# Fitting a minibinder to a charged, aromatic site on a NIPSNAP domain

How does a small protein grip a surface where acids, bases and aromatic rings sit side by side? It has to cover the rings while repaying charged groups for the water they lose. That was the problem for a 76-residue minibinder against a bacterial NIPSNAP domain-containing protein. Every structure and binding outcome here was computed, not measured.

Target: MGQGKGPPQELPARQRMPRMIDTNIRRSHRNIGRTLRSGCVRLHRLRAEPASAWRGVAHPRIRQQQFAHVYKLRLYHVNESKMDSLKARFGDHTDAIFRRHNMKSIGYWSPEDAPSSQNLFIYILAHPSWQEAEKNWAAFQTDPEWQKVKVESEAHGALVDYIDRYFMDPTSFSALN

Starting binder: QRPDALARNPDGTYRLSAAYDDDDVRETVEALNSAGGSSSLSPELRRRLRRQRGSNFFRDMPPEAQAKIERLLAEQ

Computed backbone of the complex, before any changes:
Amino acid sequence: MGQGKGPPQELPARQRMPRMIDTNIRRSHRNIGRTLRSGCVRLHRLRAEPASAWRGVAHPRIRQQQFAHVYKLRLYHVNESKMDSLKARFGDHTDAIFRRHNMKSIGYWSPEDAPSSQNLFIYILAHPSWQEAEKNWAAFQTDPEWQKVKVESEAHGALVDYIDRYFMDPTSFSALN
Amino acid sequence: QRPDALARNPDGTYRLSAAYDDDDVRETVEALNSAGGSSSLSPELRRRLRRQRGSNFFRDMPPEAQAKIERLLAEQ
């Protein structure tokens, strides 16, 4: 039987906001806008990169690519009474479409306690690189199956109010890297 | 090499990075680029923009972009 000494008011997060992405340093600005033509994919295999297919620099990137991924945290603020529909959309459709576009889900969660359990849906995707994340997200957004699913699932109103999103690098002590 | 979520084009309009392309932010960028200025925001768009002010996308956009959205919302 607990006697009411309240929990400590000094939460670490209170004193300093967690900086989930404060080390998000952009380097190598690789050209982003690849000119992918949807009608023909032959150029897709050729990479739209400059001509220097120099293999001499590949080994550092290949090695780092094996140990580094880009993680995207997404916090969906869900509209009233829409959580079950949102979870069904993810379970029945969206996760499979993500995997088809090489966007690997790490997990999907909701908080245990109300009210957040009723209006916050959380998931993390892993991408092999920033460049792949951008490319694969763009392809997902134009996927005809996704567009149909999105329209149908929102026929009676949008499921999600707004999204907080963070791109995250793993720390040296993370089990996922 | 992740570009900023929101960048300026040479003509002064804003461009959204493809990795950030979601409905909530796409509508915000369209509002930022509207040549109509003070506003022909539909009531539905106004409600969505008001709620998006709580998002980290809004908090991280350049101050002048934030100010433009706030002005658009105040003018009705």

Mutations always refer to the binder. Each variant was built on, and compared with, the best design so far, called the baseline.

## The loop and helices along the target's strands

The modeled complex suggested that V25T+M61L tightened binding. Position 25, in helix 1, grazed target R165 before and after, while loop position 61 stayed off the target. The binder settled a little differently, but the contacts did not explain the gain. Both mutations entered the baseline.

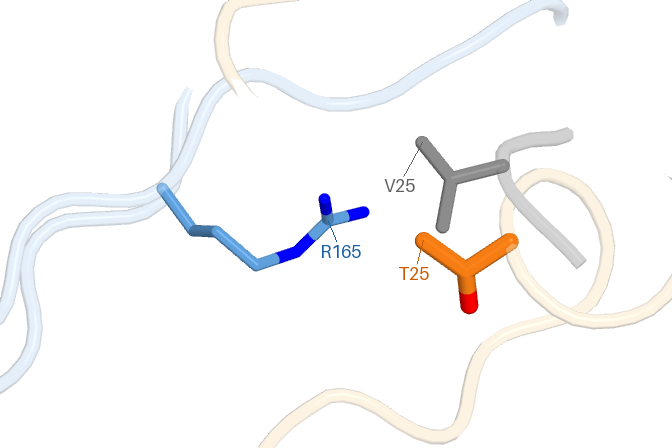
V25T beside target R165, with the old side chain gray, the new one orange and the target blue. Here and below, any dashes link polar atoms that lie close in one sampled model; the discussion ignores those that don't recur across predictions.

With S17P+T28I, engagement was predicted to be preserved. The loop proline brushed target E134, which serine had not steadily reached in this baseline, and position 28 in helix 1 made no contact either way. The baseline stayed.

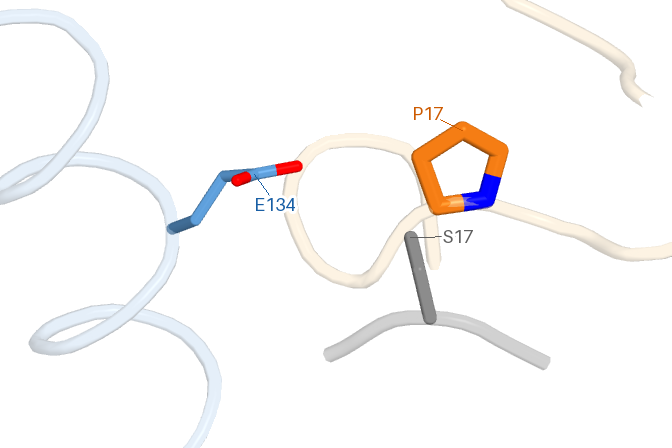
S17P near target E134.

T25N+N56A came out as a far weaker predicted hit. N25 still skimmed target R165, but alanine at 56, in helix 3, lost asparagine's contact with target D164 and its hydrogen bonds involving D164 and the R165 backbone. Losing that attachment to the strand was the likelier cause, though it was not isolated.

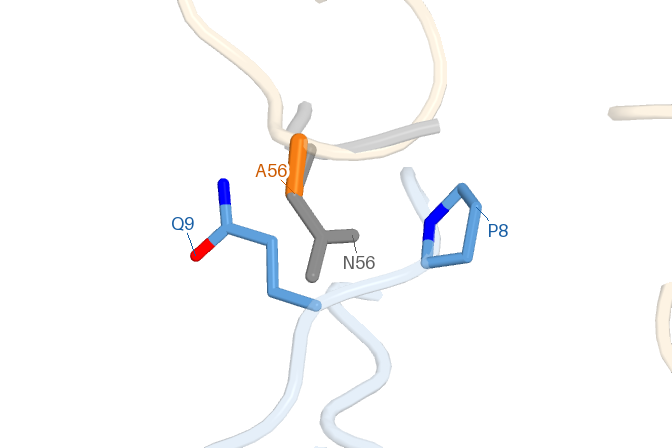
N56A near target P8 and Q9, with the old binder overlaid on the new pose.

Modeling indicated that A18Y+Y20W loosened binding. Tyrosine at loop position 18 pressed against target E134 and A138, which alanine had only grazed, and tryptophan kept Y20's partners, target R165 and F167. The extra bulk may have nudged the loop out of its preferred fit.

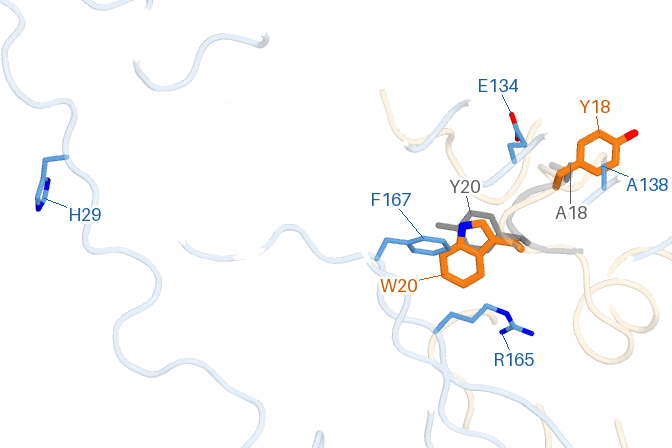
A18Y and Y20W among target H29, E134, A138, R165 and F167.

D4S+Y20K was expected to impair engagement severely, and no reliable binding arrangement emerged. Loop residue D4 had made no lasting contact, whereas Y20 had rested on target R165 and F167. Replacing a ring with a positive charge beside an arginine was a plausible culprit.

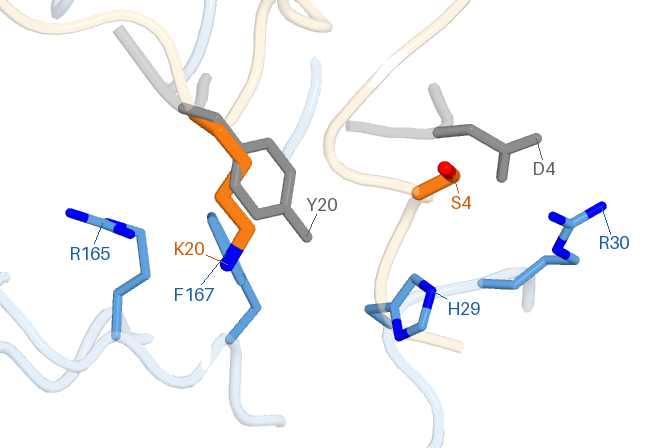
Y20K and D4S overlaid on the earlier pose, with target H29, R30, R165 and F167.

## The charged rim and the patch around target Y162

D23E+R59E was a weaker hit in the prediction. In helix 1, E23 kept the salt bridge to target K150 and lay closer against it, but remained near the like-charged E154. In helix 3, E59 gave up arginine's slight contact with target D164, an acid that would hardly welcome another.

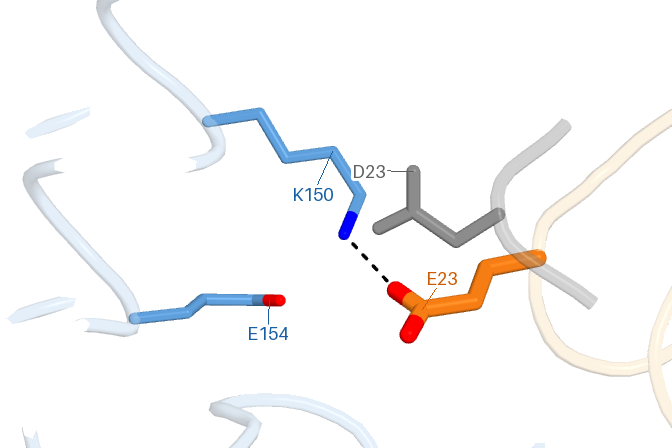
D23E with target K150 and E154.

The model suggested that D21A+G54E strengthened binding. Loop position 21 bonded to target W137 and Q141 through its backbone, so alanine kept those hydrogen bonds. In helix 2, glutamate lay against target Y162, which glycine had hardly reached. As the binder adjusted, its R26 gained a hydrogen bond to target Q141, and its R48 one to the D161 backbone. Neither mutation could be credited alone, and both were carried forward.

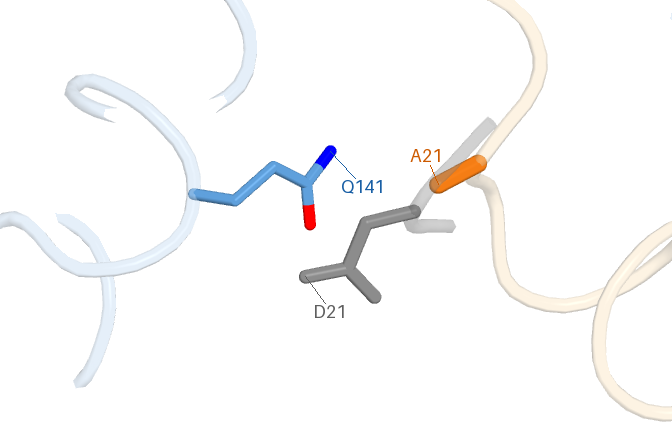
D21A beside target Q141.

Given D23E+Q52A, engagement looked likely to suffer. E23 held target K150 and this time avoided E154, while A52 in helix 2 lost glutamine's light touch on target D161 and Y162. Relieving the apparent repulsion was evidently not enough.

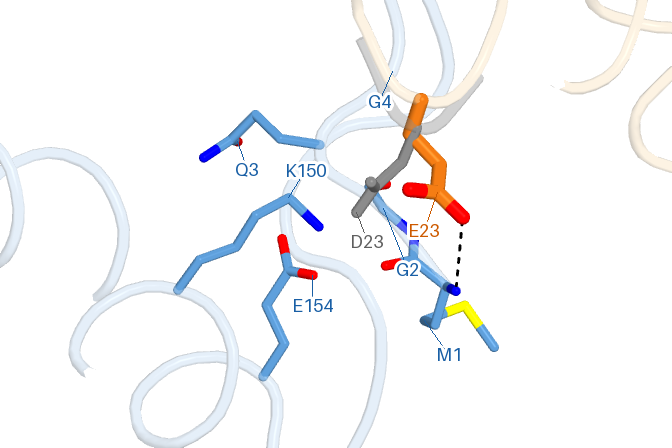
D23E with target K150, E154 and the N-terminal residues M1 to G4.

D24N+R26L also made a weaker predicted hit, with the binder docked differently. Neutral N24 stayed against target Y162 but lost the R165 salt bridge and the hydrogen bond to the I163 backbone. Leucine could not replace R26's bond to target Q141, so helix 1 lost polar links at both positions.

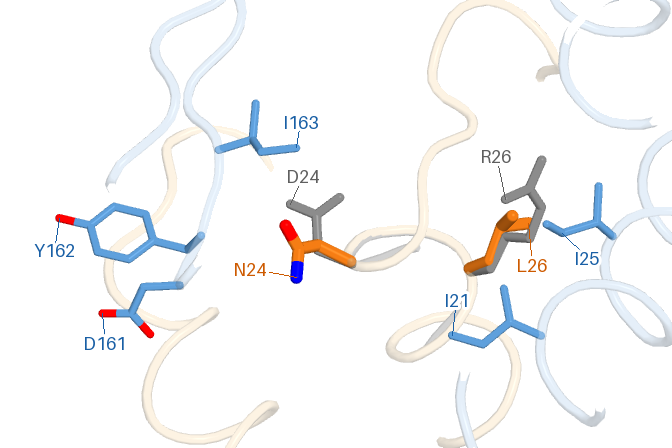
D24N and R26L near target I21, I25, D161, Y162 and I163, with the old binder overlaid on the new pose.

In the modeled complex, R26V+R59G loosened binding sharply. Valine dropped the bond to target Q141, and binder R48 and E54 let go of target D161 and Y162. Position 59 touched the target in neither form, but a flexible glycine may have destabilized helix 3.

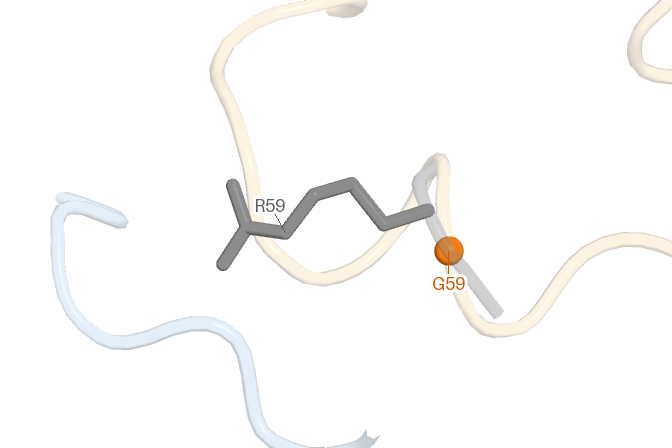
R59G with the old binder overlaid on the new pose and no target residue close enough to draw.

## The N-terminal loop and the strand edge

P3W+S17N was predicted to impair engagement. Where proline had grazed target E134, tryptophan lay against R14, W130 and F167, while N17 lost serine's faint contact with E134. Binder R48 also released the target D161 backbone, so the new aromatic contact may have come at a cost elsewhere.

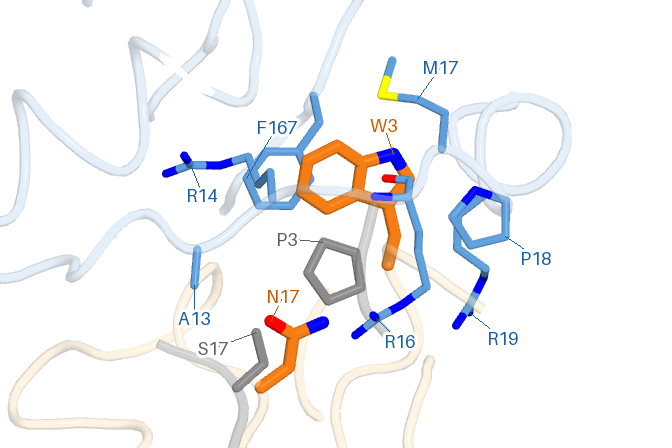
P3W and S17N near target R14, R16, M17 and F167, with the old binder overlaid on the new pose.

P3R+T25E was computed to be a much weaker hit. R3 made no lasting contact, while E25 turned threonine's glancing touch on target R165 into a salt bridge. However, the binder adopted another pose. With binder D22 and D24 already serving R165 in the baseline, a further acid may have competed with them.

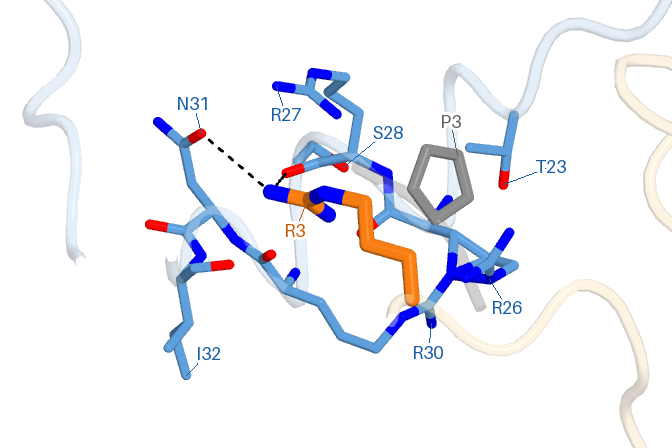
P3R near target R26, R27, S28 and R30, with the old binder overlaid on the new pose.

The model suggested that D24S+N56T left binding about unchanged. S24 kept target Y162 but lost the bonds to I163 and R165. T56 retained asparagine's interactions and also reached target Y166. The backbone of binder residues 18 to 20 gained hydrogen bonds to target Q141 and R165, perhaps offsetting those losses and others at binder A21, D22 and R26. The baseline was retained.

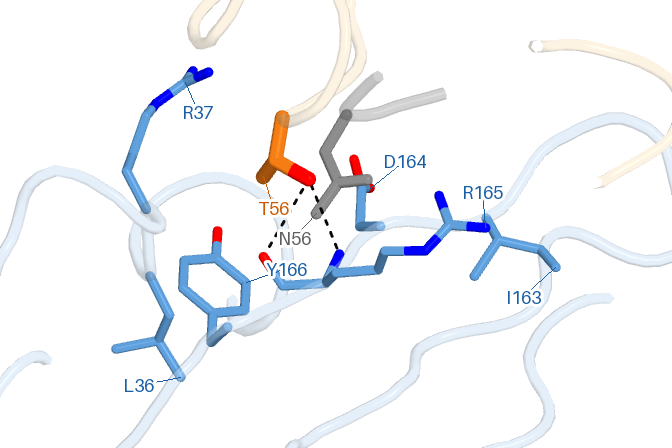
N56T with target I163, D164, R165 and Y166.

With Q1L+R48Q, engagement was expected to decline. L1 left target H29, and the shorter Q48 lost arginine's hydrogen bonds to the target V160 and D161 backbone. Binder D24 also slipped off target Y162. Arginine's reach toward backbone carbonyls probably mattered, although the terminal change could have contributed.

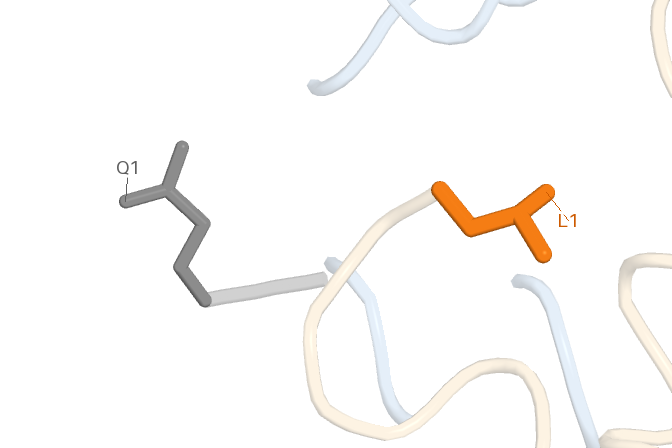
Q1L with the old binder overlaid on the new pose and no target residue within drawing range.

L6F+D24F gave a far weaker predicted hit. Position 6, in a binder strand, stayed clear of the target. F24 found target V160 and I163 but abandoned Y162, the backbone hydrogen bond and the R165 salt bridge. Since serine had been tolerated alongside N56T, bulk may have mattered beyond the lost charge.

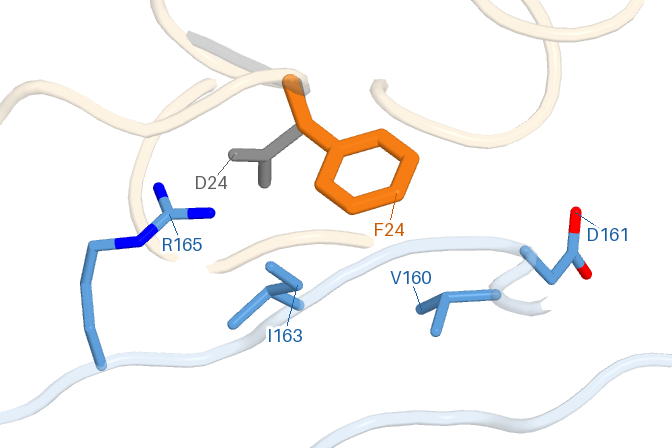
D24F with target V160, D161, I163 and R165, the old binder overlaid on the new pose.

Modeling suggested that R2D+D60H loosened binding greatly. R2 had lain against target H29, W130 and F167, and aspartate lost them all, while H60 in helix 3 merely brushed target R14. A long, flat-ended cation suits aromatic rings better than a short acid, which probably explained much of the drop.

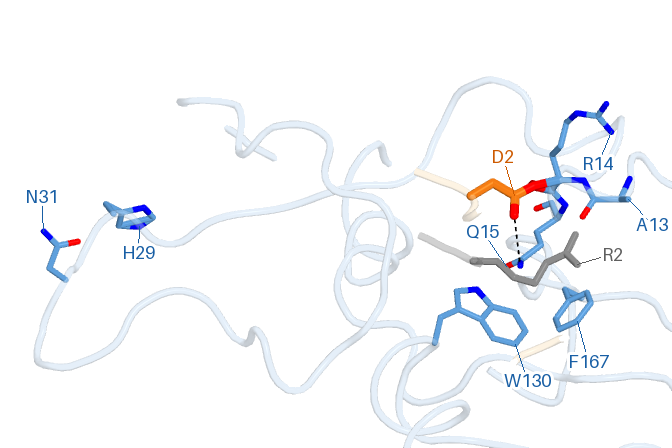
R2D with target R14, H29, W130 and F167 among its neighbors.

For D4R+N56T, the prediction was impaired engagement. Position 4 remained off the target, and T56 again kept the strand bonds and added target Y166. Yet binder R48 and E54 lost their hold on target D161 and Y162. Threonine thus appeared workable locally, without any demonstrated benefit.

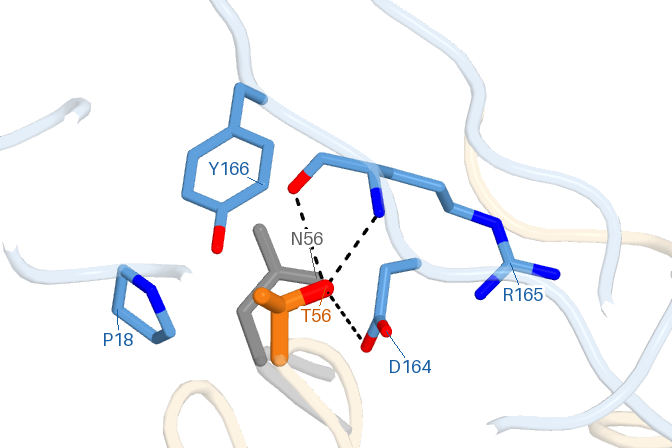
N56T with target P18, D164, R165 and Y166, the old binder overlaid on the new pose.

## The whole interface

The best design carried V25T+M61L+D21A+G54E. Its predicted binding was far better than the starting binder's, and its interface was modeled with confidence.

Final binder: QRPDALARNPDGTYRLSAAYADDDTRETVEALNSAGGSSSLSPELRRRLRRQRESNFFRDLPPEAQAKIERLLAEQ

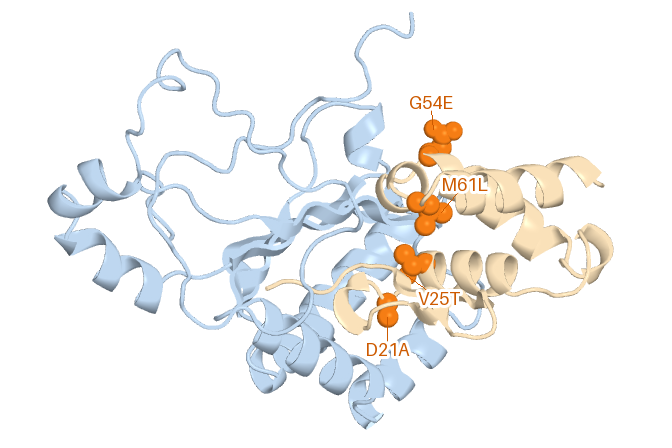
The final complex, with the target pale blue, the binder pale orange and the changed side chains as orange spheres.

Because mutations came in pairs, the preferences at single positions remained inferences. Along the target strand from D161 to F167, the predictions favored small polar residues: asparagine, or possibly threonine, at binder 56, and aspartates at 22 and 24 facing target R165. Binder D23 paired with target K150. The target's aromatic patches suited arginine at binder 2 and tyrosine at 20, while target Y162 was covered by binder R51, E54 and S55. Arginines at binder 26 and 48 supplied long-reaching hydrogen bonds, and alanine sufficed at 21, where the backbone did the work.

The predictions argued against an acid at binder 2, lysine at 20, alanine at 56, glutamate at 23 or 25, hydrophobic replacements at 26 and added bulk at 3, 18 or 24. Above all, they favored keeping this network intact, since a new ring contact or salt bridge often came with weaker modeled binding overall.